The binder covers a surface of an ACT domain-containing protein from Maricaulaceae, made of a helical face, the strands beside it and a short loop. The binder is a nanobody, and its residues are numbered sequentially, not by an antibody scheme.

Target: MHNIRIQLAEREGALVRLLSNIERRGFIIESLDKTAAQDGVTDIAARITPRGERSLDVLTRQLSRLFDVMDVHTPMPAHMASHAMPPGEPSCRQPQ

Starting nanobody: EVQLVESGGGLVQAGGSLRLSCVASGITLSDIVLAWYRQPPGNERDWVATIFRGLIEYADSVKGRFTVSRDNAKNTLYLQMNSLEPEDTATYYCWDGRNDIWGQGTLVTVSS

Predicted starting complex, target first:
């Protein structure tokens, strides 16, 4: 089970296109929270589970290419956030 | 094989009401992304409403007039359309967002 956060442009039909893309790429959407739009941006928090062997990294790249999607990220799991120091290795997020 | 069949379209006067149905076979509707779209004559298909579990969204042009619902026992998606306006004239389509399957559409004509 994975948590993802998506910042979605406030366009009509943007949410249905996002949800459809997650499902069609082989992920079950276990829960979904939508925060009211602010400055034209809607914040979506989704908990998802892959059907079979699906890569979260591939999904997040694919979602990031959608016209309506402004940002996609996977926040640190809550149990790790309460015990972890800030990560010292930002380079693994930004390969050249 | 997944099939969606819309029904309930027809001719109605402005201010009137219609209820559209979308009966599904080959899938269970309860846990997938579902939507209504409409295509006005000579125009592109426009999003109308989405339902995913307890989350429901509407296009601004239909908020307060249209209501989407689902009957899991009948495997049917509904669109209740009230206070219809001539601008609501379109072919209405049911859409299964998981499989990218469309129904055949049902025509709604609103006369002034």
């Amino acid at each position: 089970m994975h948590n993802i956060r998506i910042q979605l442009a406030e366009r009509e039909g943007a949410l249905v296109r996002l949800l459809s893309n997650i499902e069609r790429r082989g992920f079950i959407i276990e829960s979904l929270d939508k925060t009211a739009a602010q400055d034209g941006v809607t914040d979506i928090a989704a908990r998802i589970t892959p059907r079979g062997e699906r890569s979260l990294d591939v999904l997040t790249r694919q979602l990031s290419r959608l016209f309506d999607v402004m940002d996609v990220h996977t926040p640190m799991p809550a149990h790790m956030a309460s015990h972890a120091m800030p990560p010292g290795e930002p380079s693994c997020r930004q390969p050249q | 094989e997944v099939q969606l069949v819309e029904s309930g379209g027809g001719l109605v006067q402005a201010g009137g009401s219609l209820r559209l149905s979308c009966v599904a076979s080959g899938i269970t509707l309860s846990d997938i992304v579902l939507a209504w779209y409409r295509q006005p004559p000579g125009n592109e298909r426009d999003w109308v409403a989405t339902i995913f579990r307890g989350l429901i969204e509407y296009a601004d042009s239909v908020k307060g007039r249209f209501t989407v619902s689902r009957d899991n026992a009948k495997n049917t998606l509904y669109l209740q359309m009230n206070s219809l306006e001539p601008e609501d004239t379109a072919t209405y389509y049911c859409w299964d967002g998981r499989n990218d399957i469309w129904g055949q559409g049902t025509l709604v004509t609103v006369s002034s």

The target's helix presents nonpolar L15, V16 and L19 alongside polar S20, E23 and R24. Its strands contribute I28, I29, E30, L32 and K34, and its loop E12 and G13.

Every structure and binding outcome here is a computer prediction, not a measurement. Each design makes one mutation in the parent, the best design so far.

## Design 1: D100N

Problem: In the binder's CDR3, D100 lies against the target's R24 and forms a salt bridge with it. Does D100N help or harm predicted binding?

Solution: It harms it. N100 only grazes R24, although the binder's L55 gains contact with the target's L32. The neutral amide cannot form the salt bridge, which probably explains the loss.

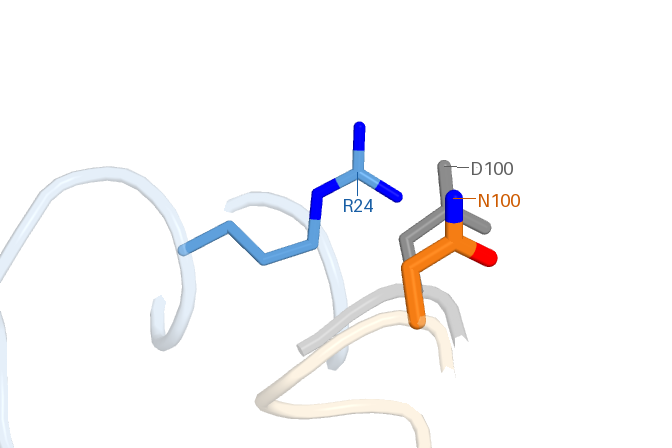
D100N near the target's R24, with the old side chain gray, the new one orange and target residues blue. Throughout, dashed lines are the polar contacts of just the one model drawn; the text goes by what most predictions agree on, which may be fewer bonds.

## Design 2: L55D

Problem: The binder's L55, in CDR2, rests on the target's L15. Does L55D weaken the modelled interaction?

Solution: Yes, greatly, and the model finds no reliable placement for the binder. A carboxylate beside leucine would give up water without gaining a polar partner, a likely reason.

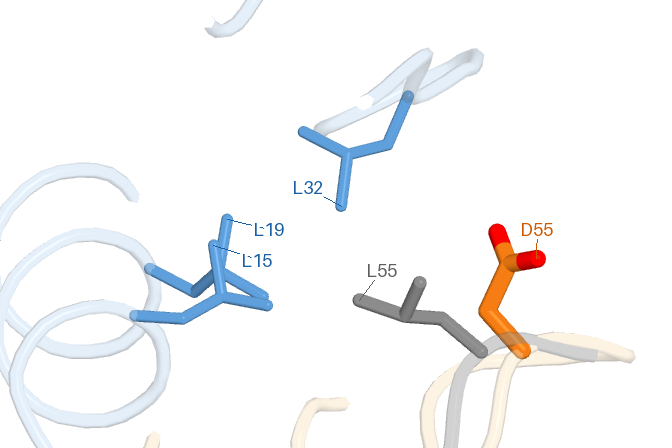
L55D with the target's L15, L19 and L32.

## Design 3: R53Y

Problem: R53, in the binder's CDR2, hydrogen-bonds to the backbone of the target's I29 and E30. What is the likely effect of R53Y?

Solution: A loss in predicted binding. Y53 merely brushes I29, and the binder's G97 loses its backbone hydrogen bond to the target's S20. A rigid ring seems a poor substitute for arginine's flexible reach and hydrogen-bond donors.

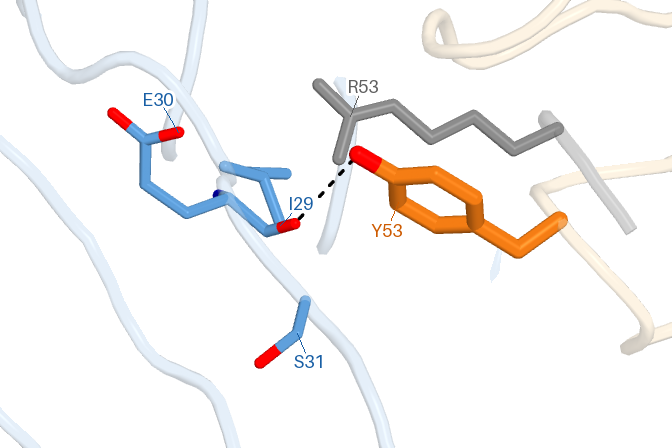
R53Y beside the target's I29, E30 and S31.

## Design 4: G97R

Problem: The backbone of the binder's G97, in CDR3, hydrogen-bonds to the target's S20. Is predicted binding up, down or flat after G97R?

Solution: Far down, with no convincing complex. Glycine lets a backbone approach closely, and there may be no room for arginine against the helix.

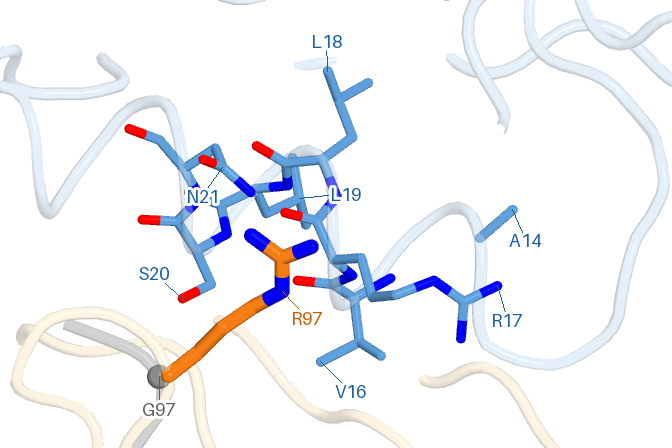
G97R laid onto the parent's pose, near the target's V16, R17, S20 and N21.

## Design 5: A35V

Problem: A35, in the binder's CDR1, just grazes the target's V16. Is the binder improved by A35V?

Solution: It appears not; predicted binding is much worse, and the binder's position becomes uncertain. So light a contact explains little, but branched valine may crowd neighbouring binder residues.

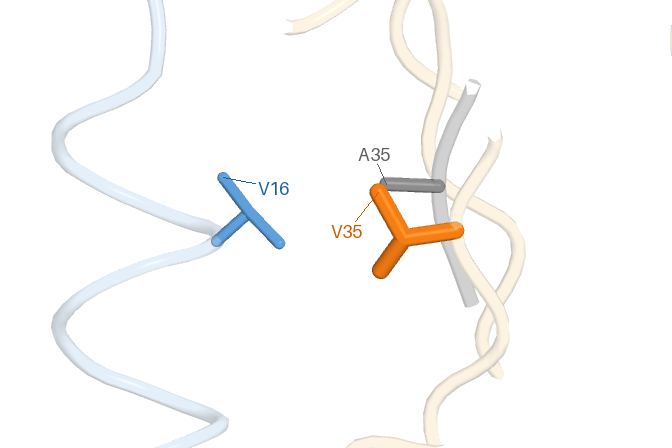
A35V and the target's V16.

## Design 6: R98A

Problem: The binder's R98, in CDR3, leans on the target's E23 but sits near the target's positively charged R51. Does R98A help or harm predicted binding?

Solution: It helps. A98 still touches E23, though the binder's framework residue W47 loses contact with the target's V16. Relief of charge repulsion is the likely benefit. This design becomes the parent.

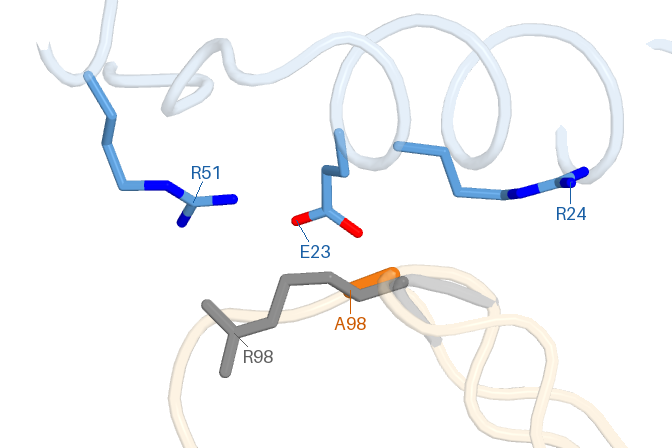
R98A with the target's E23, R24 and R51.

## Design 7: V33F

Problem: In this parent, the binder's CDR1 residue V33 nestles against the target's L19, S20 and E23, with a backbone hydrogen bond to E23. Does V33F weaken the modelled interaction?

Solution: Yes, severely, and no dependable binding arrangement emerges. A phenyl ring is probably too large for the space valine fills.

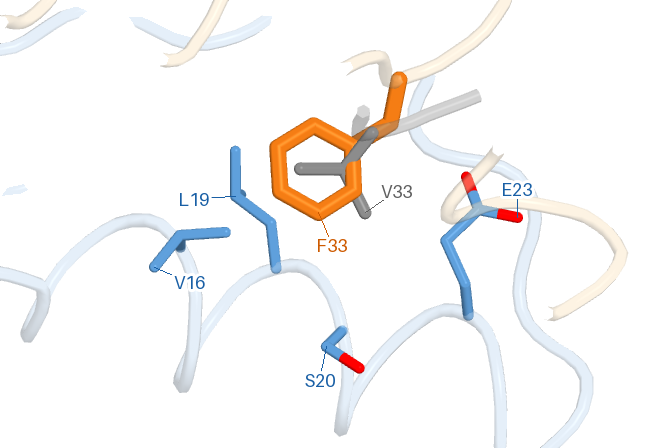
V33F facing the target's V16, L19, S20 and E23.

## Design 8: F52L

Problem: F52, in the binder's CDR2, covers the target's nonpolar L19, I29 and L32. What is the likely effect of F52L?

Solution: A gain in predicted binding. L52 keeps L19 and I29 but releases L32, which the binder's L55 now reaches, and the binder's W47 regains the target's V16. The smaller hydrophobic side chain may let its neighbours settle closer. The parent now carries R98A+F52L.

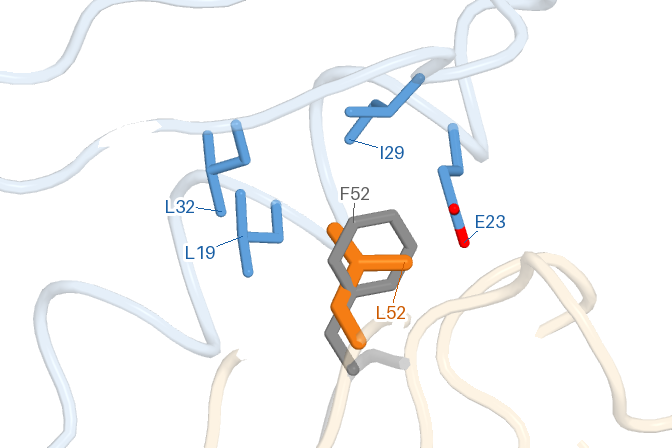
F52L among the target's L19, E23, I29 and L32.

## Design 9: D100E

Problem: The binder's D100 still forms its salt bridge with the target's R24. Is predicted binding up, down or flat after D100E?

Solution: Sharply down. E100 keeps both the contact and the salt bridge, while the binder's V33 loses touch with the target's S20. These contacts hardly account for so large a drop; perhaps the extra methylene displaces the binder. Charge alone seems insufficient here.

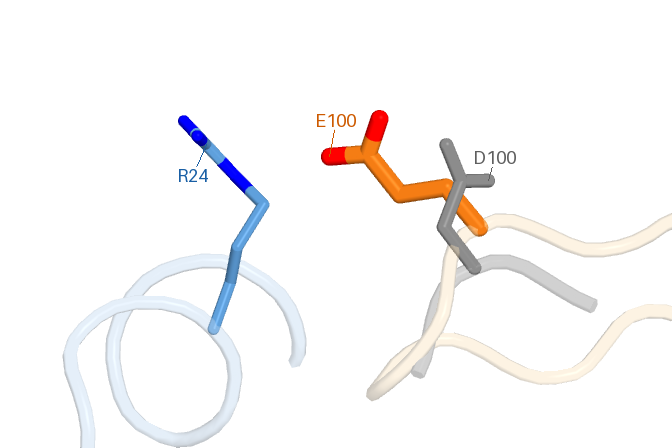
D100E beside the target's R24.

## Design 10: R53S

Problem: Besides its backbone hydrogen bonds to the target's I29 and E30, the binder's R53 now lies along E30 and forms a salt bridge with it. Is the binder improved by R53S?

Solution: It appears not; predicted binding falls steeply. S53 makes no consistent contact, and the binder's E57 no longer rests against the target's K34. Serine presumably lacks both the length and the charge to hold this strand.

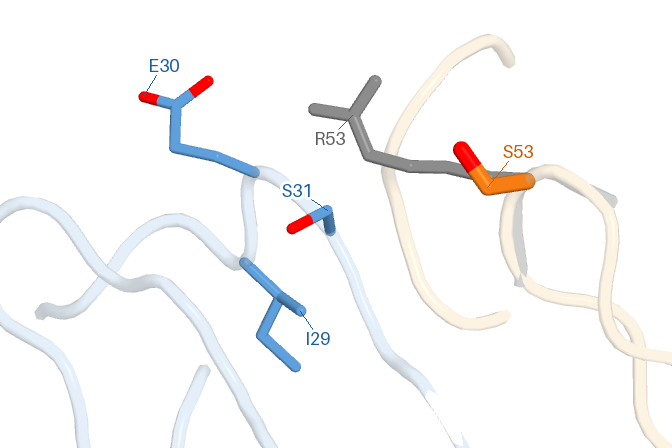
R53S near the target's I29, E30 and S31.

## Design 11: V33L

Problem: The binder's V33 sits against the target's L19, S20 and E23, its backbone bonded to E23. Does V33L help or harm predicted binding?

Solution: It harms it badly. L33 keeps L19 and S20 but loses E23. The binder's A98 also leaves E23, and its G97 loses the hydrogen bond to S20. Even one added carbon may push the binder off the helix, in keeping with the phenylalanine result.

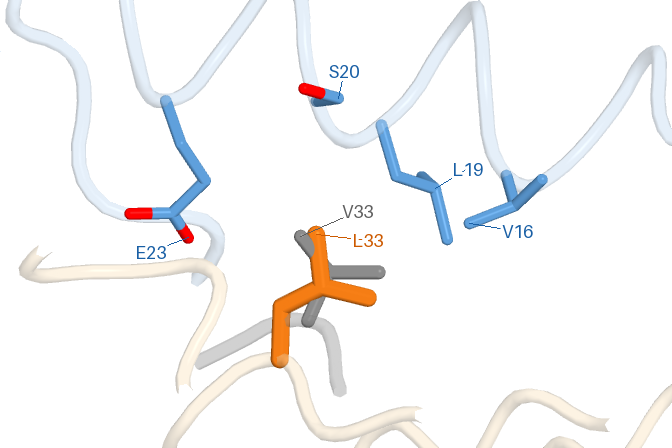
V33L with the target's V16, L19, S20 and E23.

## Design 12: G97K

Problem: In the parent, the binder's G97 retains its backbone hydrogen bond to the target's S20. Does G97K weaken the modelled interaction?

Solution: Yes, drastically, and the model cannot settle on a complex. Lysine is slimmer than arginine, but probably meets the same shortage of room.

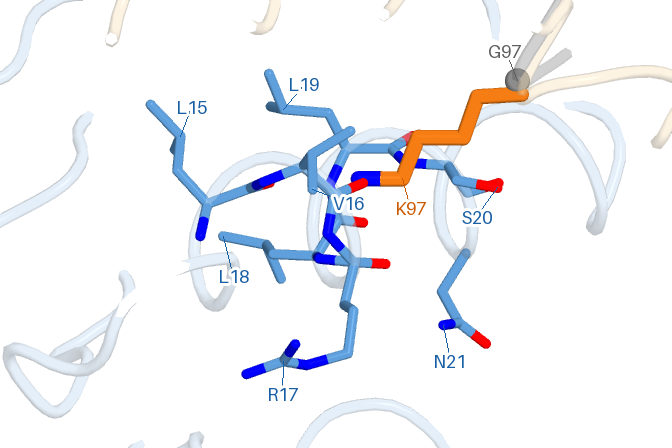
G97K laid onto the parent's pose, by the target's V16, R17, S20 and N21.

## Design 13: L52R

Problem: The binder's L52 lies on the target's L19 and I29. What is the likely effect of L52R?

Solution: A large loss in predicted binding, with no trustworthy placement. This patch accommodates phenylalanine and leucine, so the cost probably comes from burying a charge among nonpolar side chains.

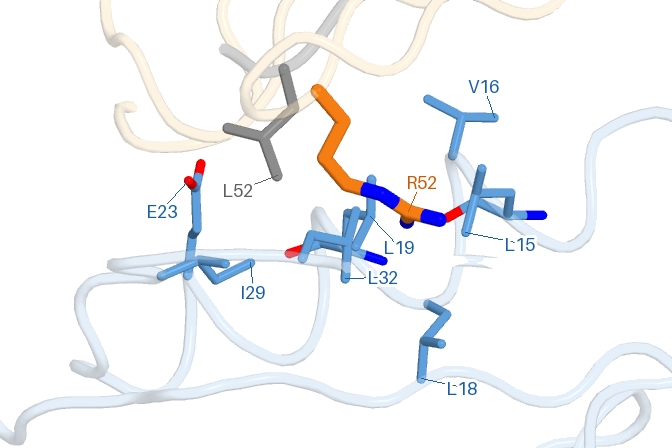
L52R laid onto the parent's pose, among the target's L19, E23, I29 and L32.

## Design 14: G97S

Problem: The binder's G97 meets the target's S20 through its backbone, and serine adds only a small polar side chain. Is predicted binding up, down or flat after G97S?

Solution: Far down, despite new contacts. S97 touches S20 and hydrogen-bonds to the target's E23, the binder's A98 backbone also bonds to E23, and its A59 reaches the target's E12. But the original backbone bond to S20 disappears, and the binder's V33 and W95 lose the target's S20 and V16, respectively. Together with arginine and lysine, this suggests that even a small side chain disturbs the close fit.

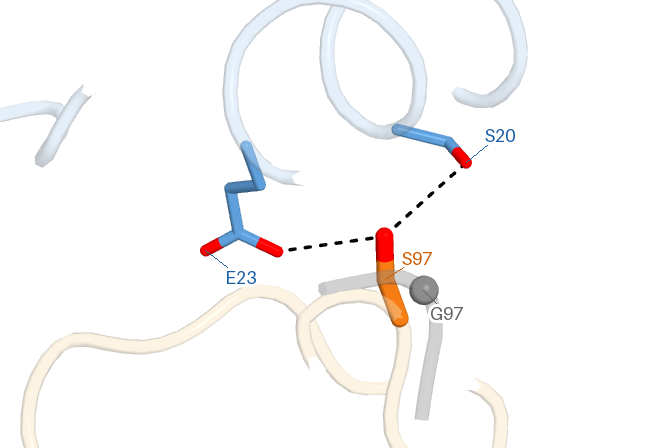
G97S with the target's S20 and E23.

## Design 15: A59E

Problem: A59, in the binder's CDR2, makes only glancing contact with the target's E12. Is the binder improved by A59E?

Solution: It appears not; predicted binding is far worse, and the docking is unreliable. The binder's D60 is already near E12, so another negative charge plausibly adds repulsion.

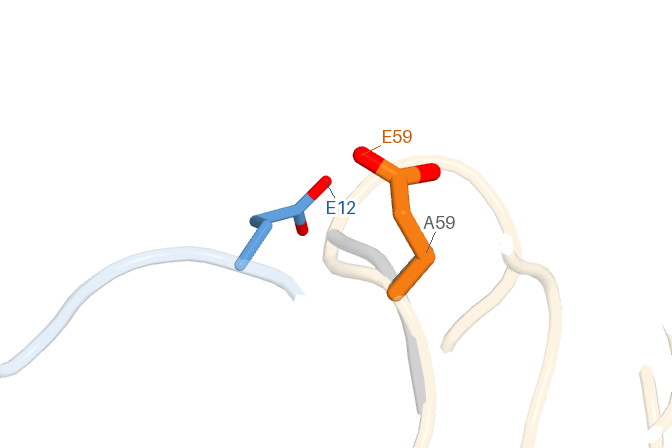
A59E laid onto the parent's pose, next to the target's E12.

## Design 16: D31N

Problem: D31, in the binder's CDR1, skims the target's E23. Does D31N help or harm predicted binding?

Solution: Neither, really. N31 is just as loosely in touch with E23, probably too peripheral for its charge to matter. The parent keeps D31.

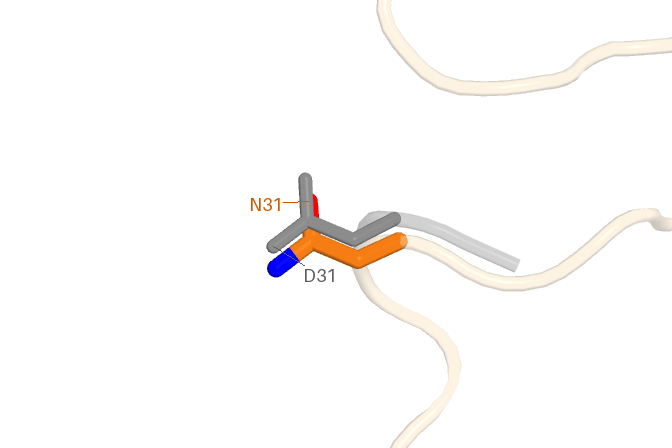
D31N, with no target residue close enough to be drawn.

## Design 17: T50R

Problem: The binder's T50, in CDR2, rests against the target's V16. Does T50R weaken the modelled interaction?

Solution: Yes, by a wide margin, leaving no well-defined complex. A long, charged side chain probably cannot fit where compact threonine meets this nonpolar surface.

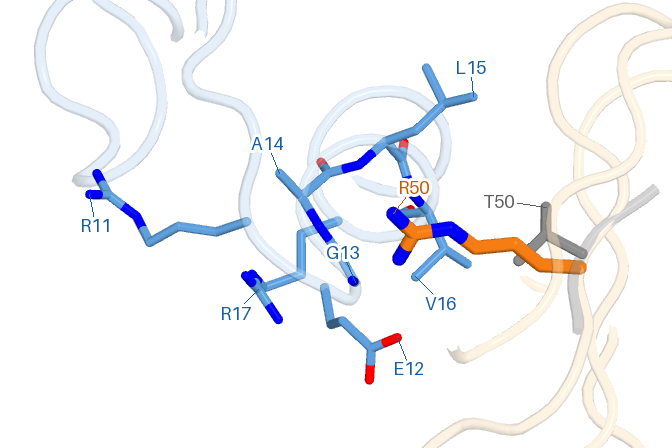
T50R laid onto the parent's pose, near the target's E12, G13, L15 and V16.

## Design 18: L55V

Problem: The binder's L55 now spans the target's L15, L32 and K34. What is the likely effect of L55V?

Solution: A large loss in predicted binding. V55 reaches only L32. The binder's E57 stops resting on the target's K34, and its G97 loses the bond to the target's S20. Valine is hydrophobic but seems too short to bridge helix and strand.

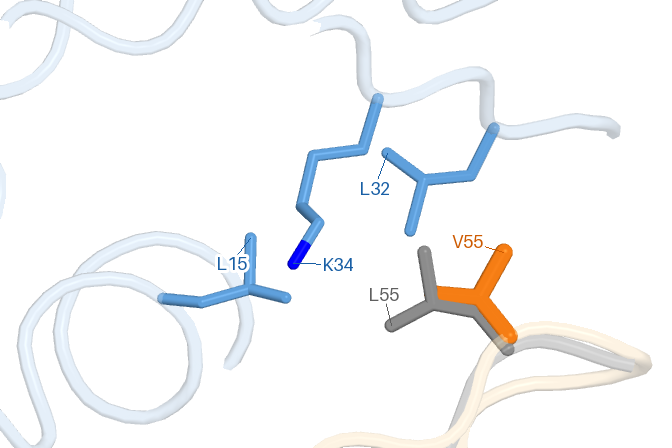
L55V with the target's L15, L32 and K34.

## Design 19: L55F

Problem: The parent's L55 contacts the target's L15 on the helix and L32 and K34 on the strand. Is predicted binding up, down or flat after L55F?

Solution: Up. F55 keeps these contacts, and the binder's E57 retains its salt bridge to K34 while no longer lying against it. The broad ring probably covers the nonpolar patch more fully, consistent with the losses for valine and aspartate. This mutation is kept.

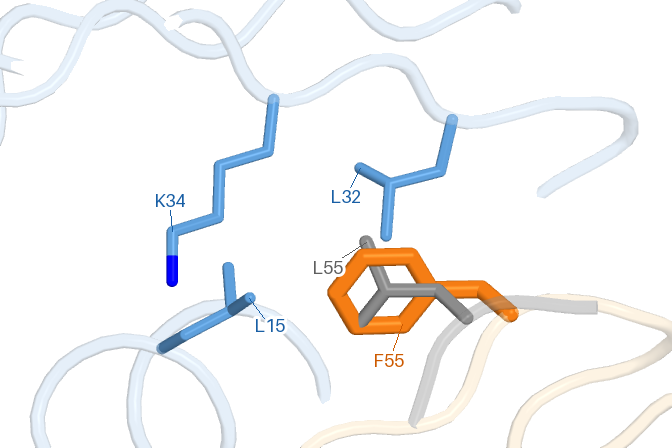
L55F against the target's L15, L32 and K34.

## What the target wants

The best design is R98A+F52L+L55F, with a confidently modelled interface and predicted binding far better than at the start.

Final sequence: EVQLVESGGGLVQAGGSLRLSCVASGITLSDIVLAWYRQPPGNERDWVATILRGFIEYADSVKGRFTVSRDNAKNTLYLQMNSLEPEDTATYYCWDGANDIWGQGTLVTVSS

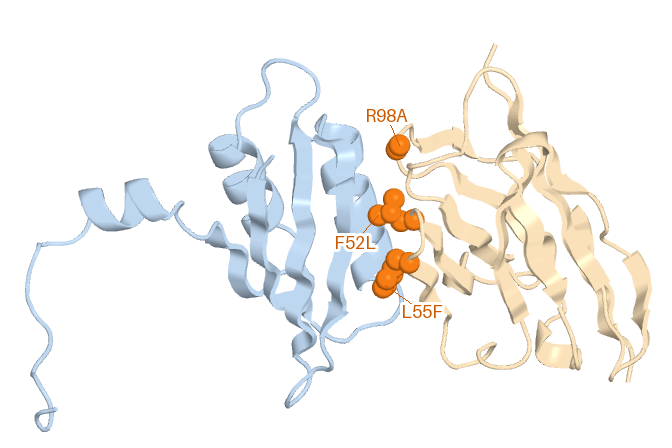
The final complex, with the target pale blue, the binder pale orange and the side chains that differ from the start as orange spheres.

The predictions favor nonpolar side chains of well-matched size at the centre. The binder needs leucine at 52 for the target's L19 and I29, phenylalanine at 55 for L15, L32 and K34, and compact valine at 33 against the helix. Around the target's V16, they favor keeping the binder's A35 and T50 small. The binder's W47 and W95 also cover V16, though neither was varied.

Among polar contacts, they favor arginine at binder position 53 for the target's I29 backbone and E30, aspartate specifically at 100 for R24, and glycine at 97 for a close approach to S20. The binder's E57 pairs with the target's K34 but is untested, while position 31 tolerates aspartate or asparagine.

The predictions argue against charge at binder positions 50, 52 and 55, added bulk at 33, 35 and 97, and a shorter side chain at 55. They also favor avoiding like-charge pairs, with alanine rather than arginine at 98, near the target's R51, and alanine rather than glutamate at 59, near its E12.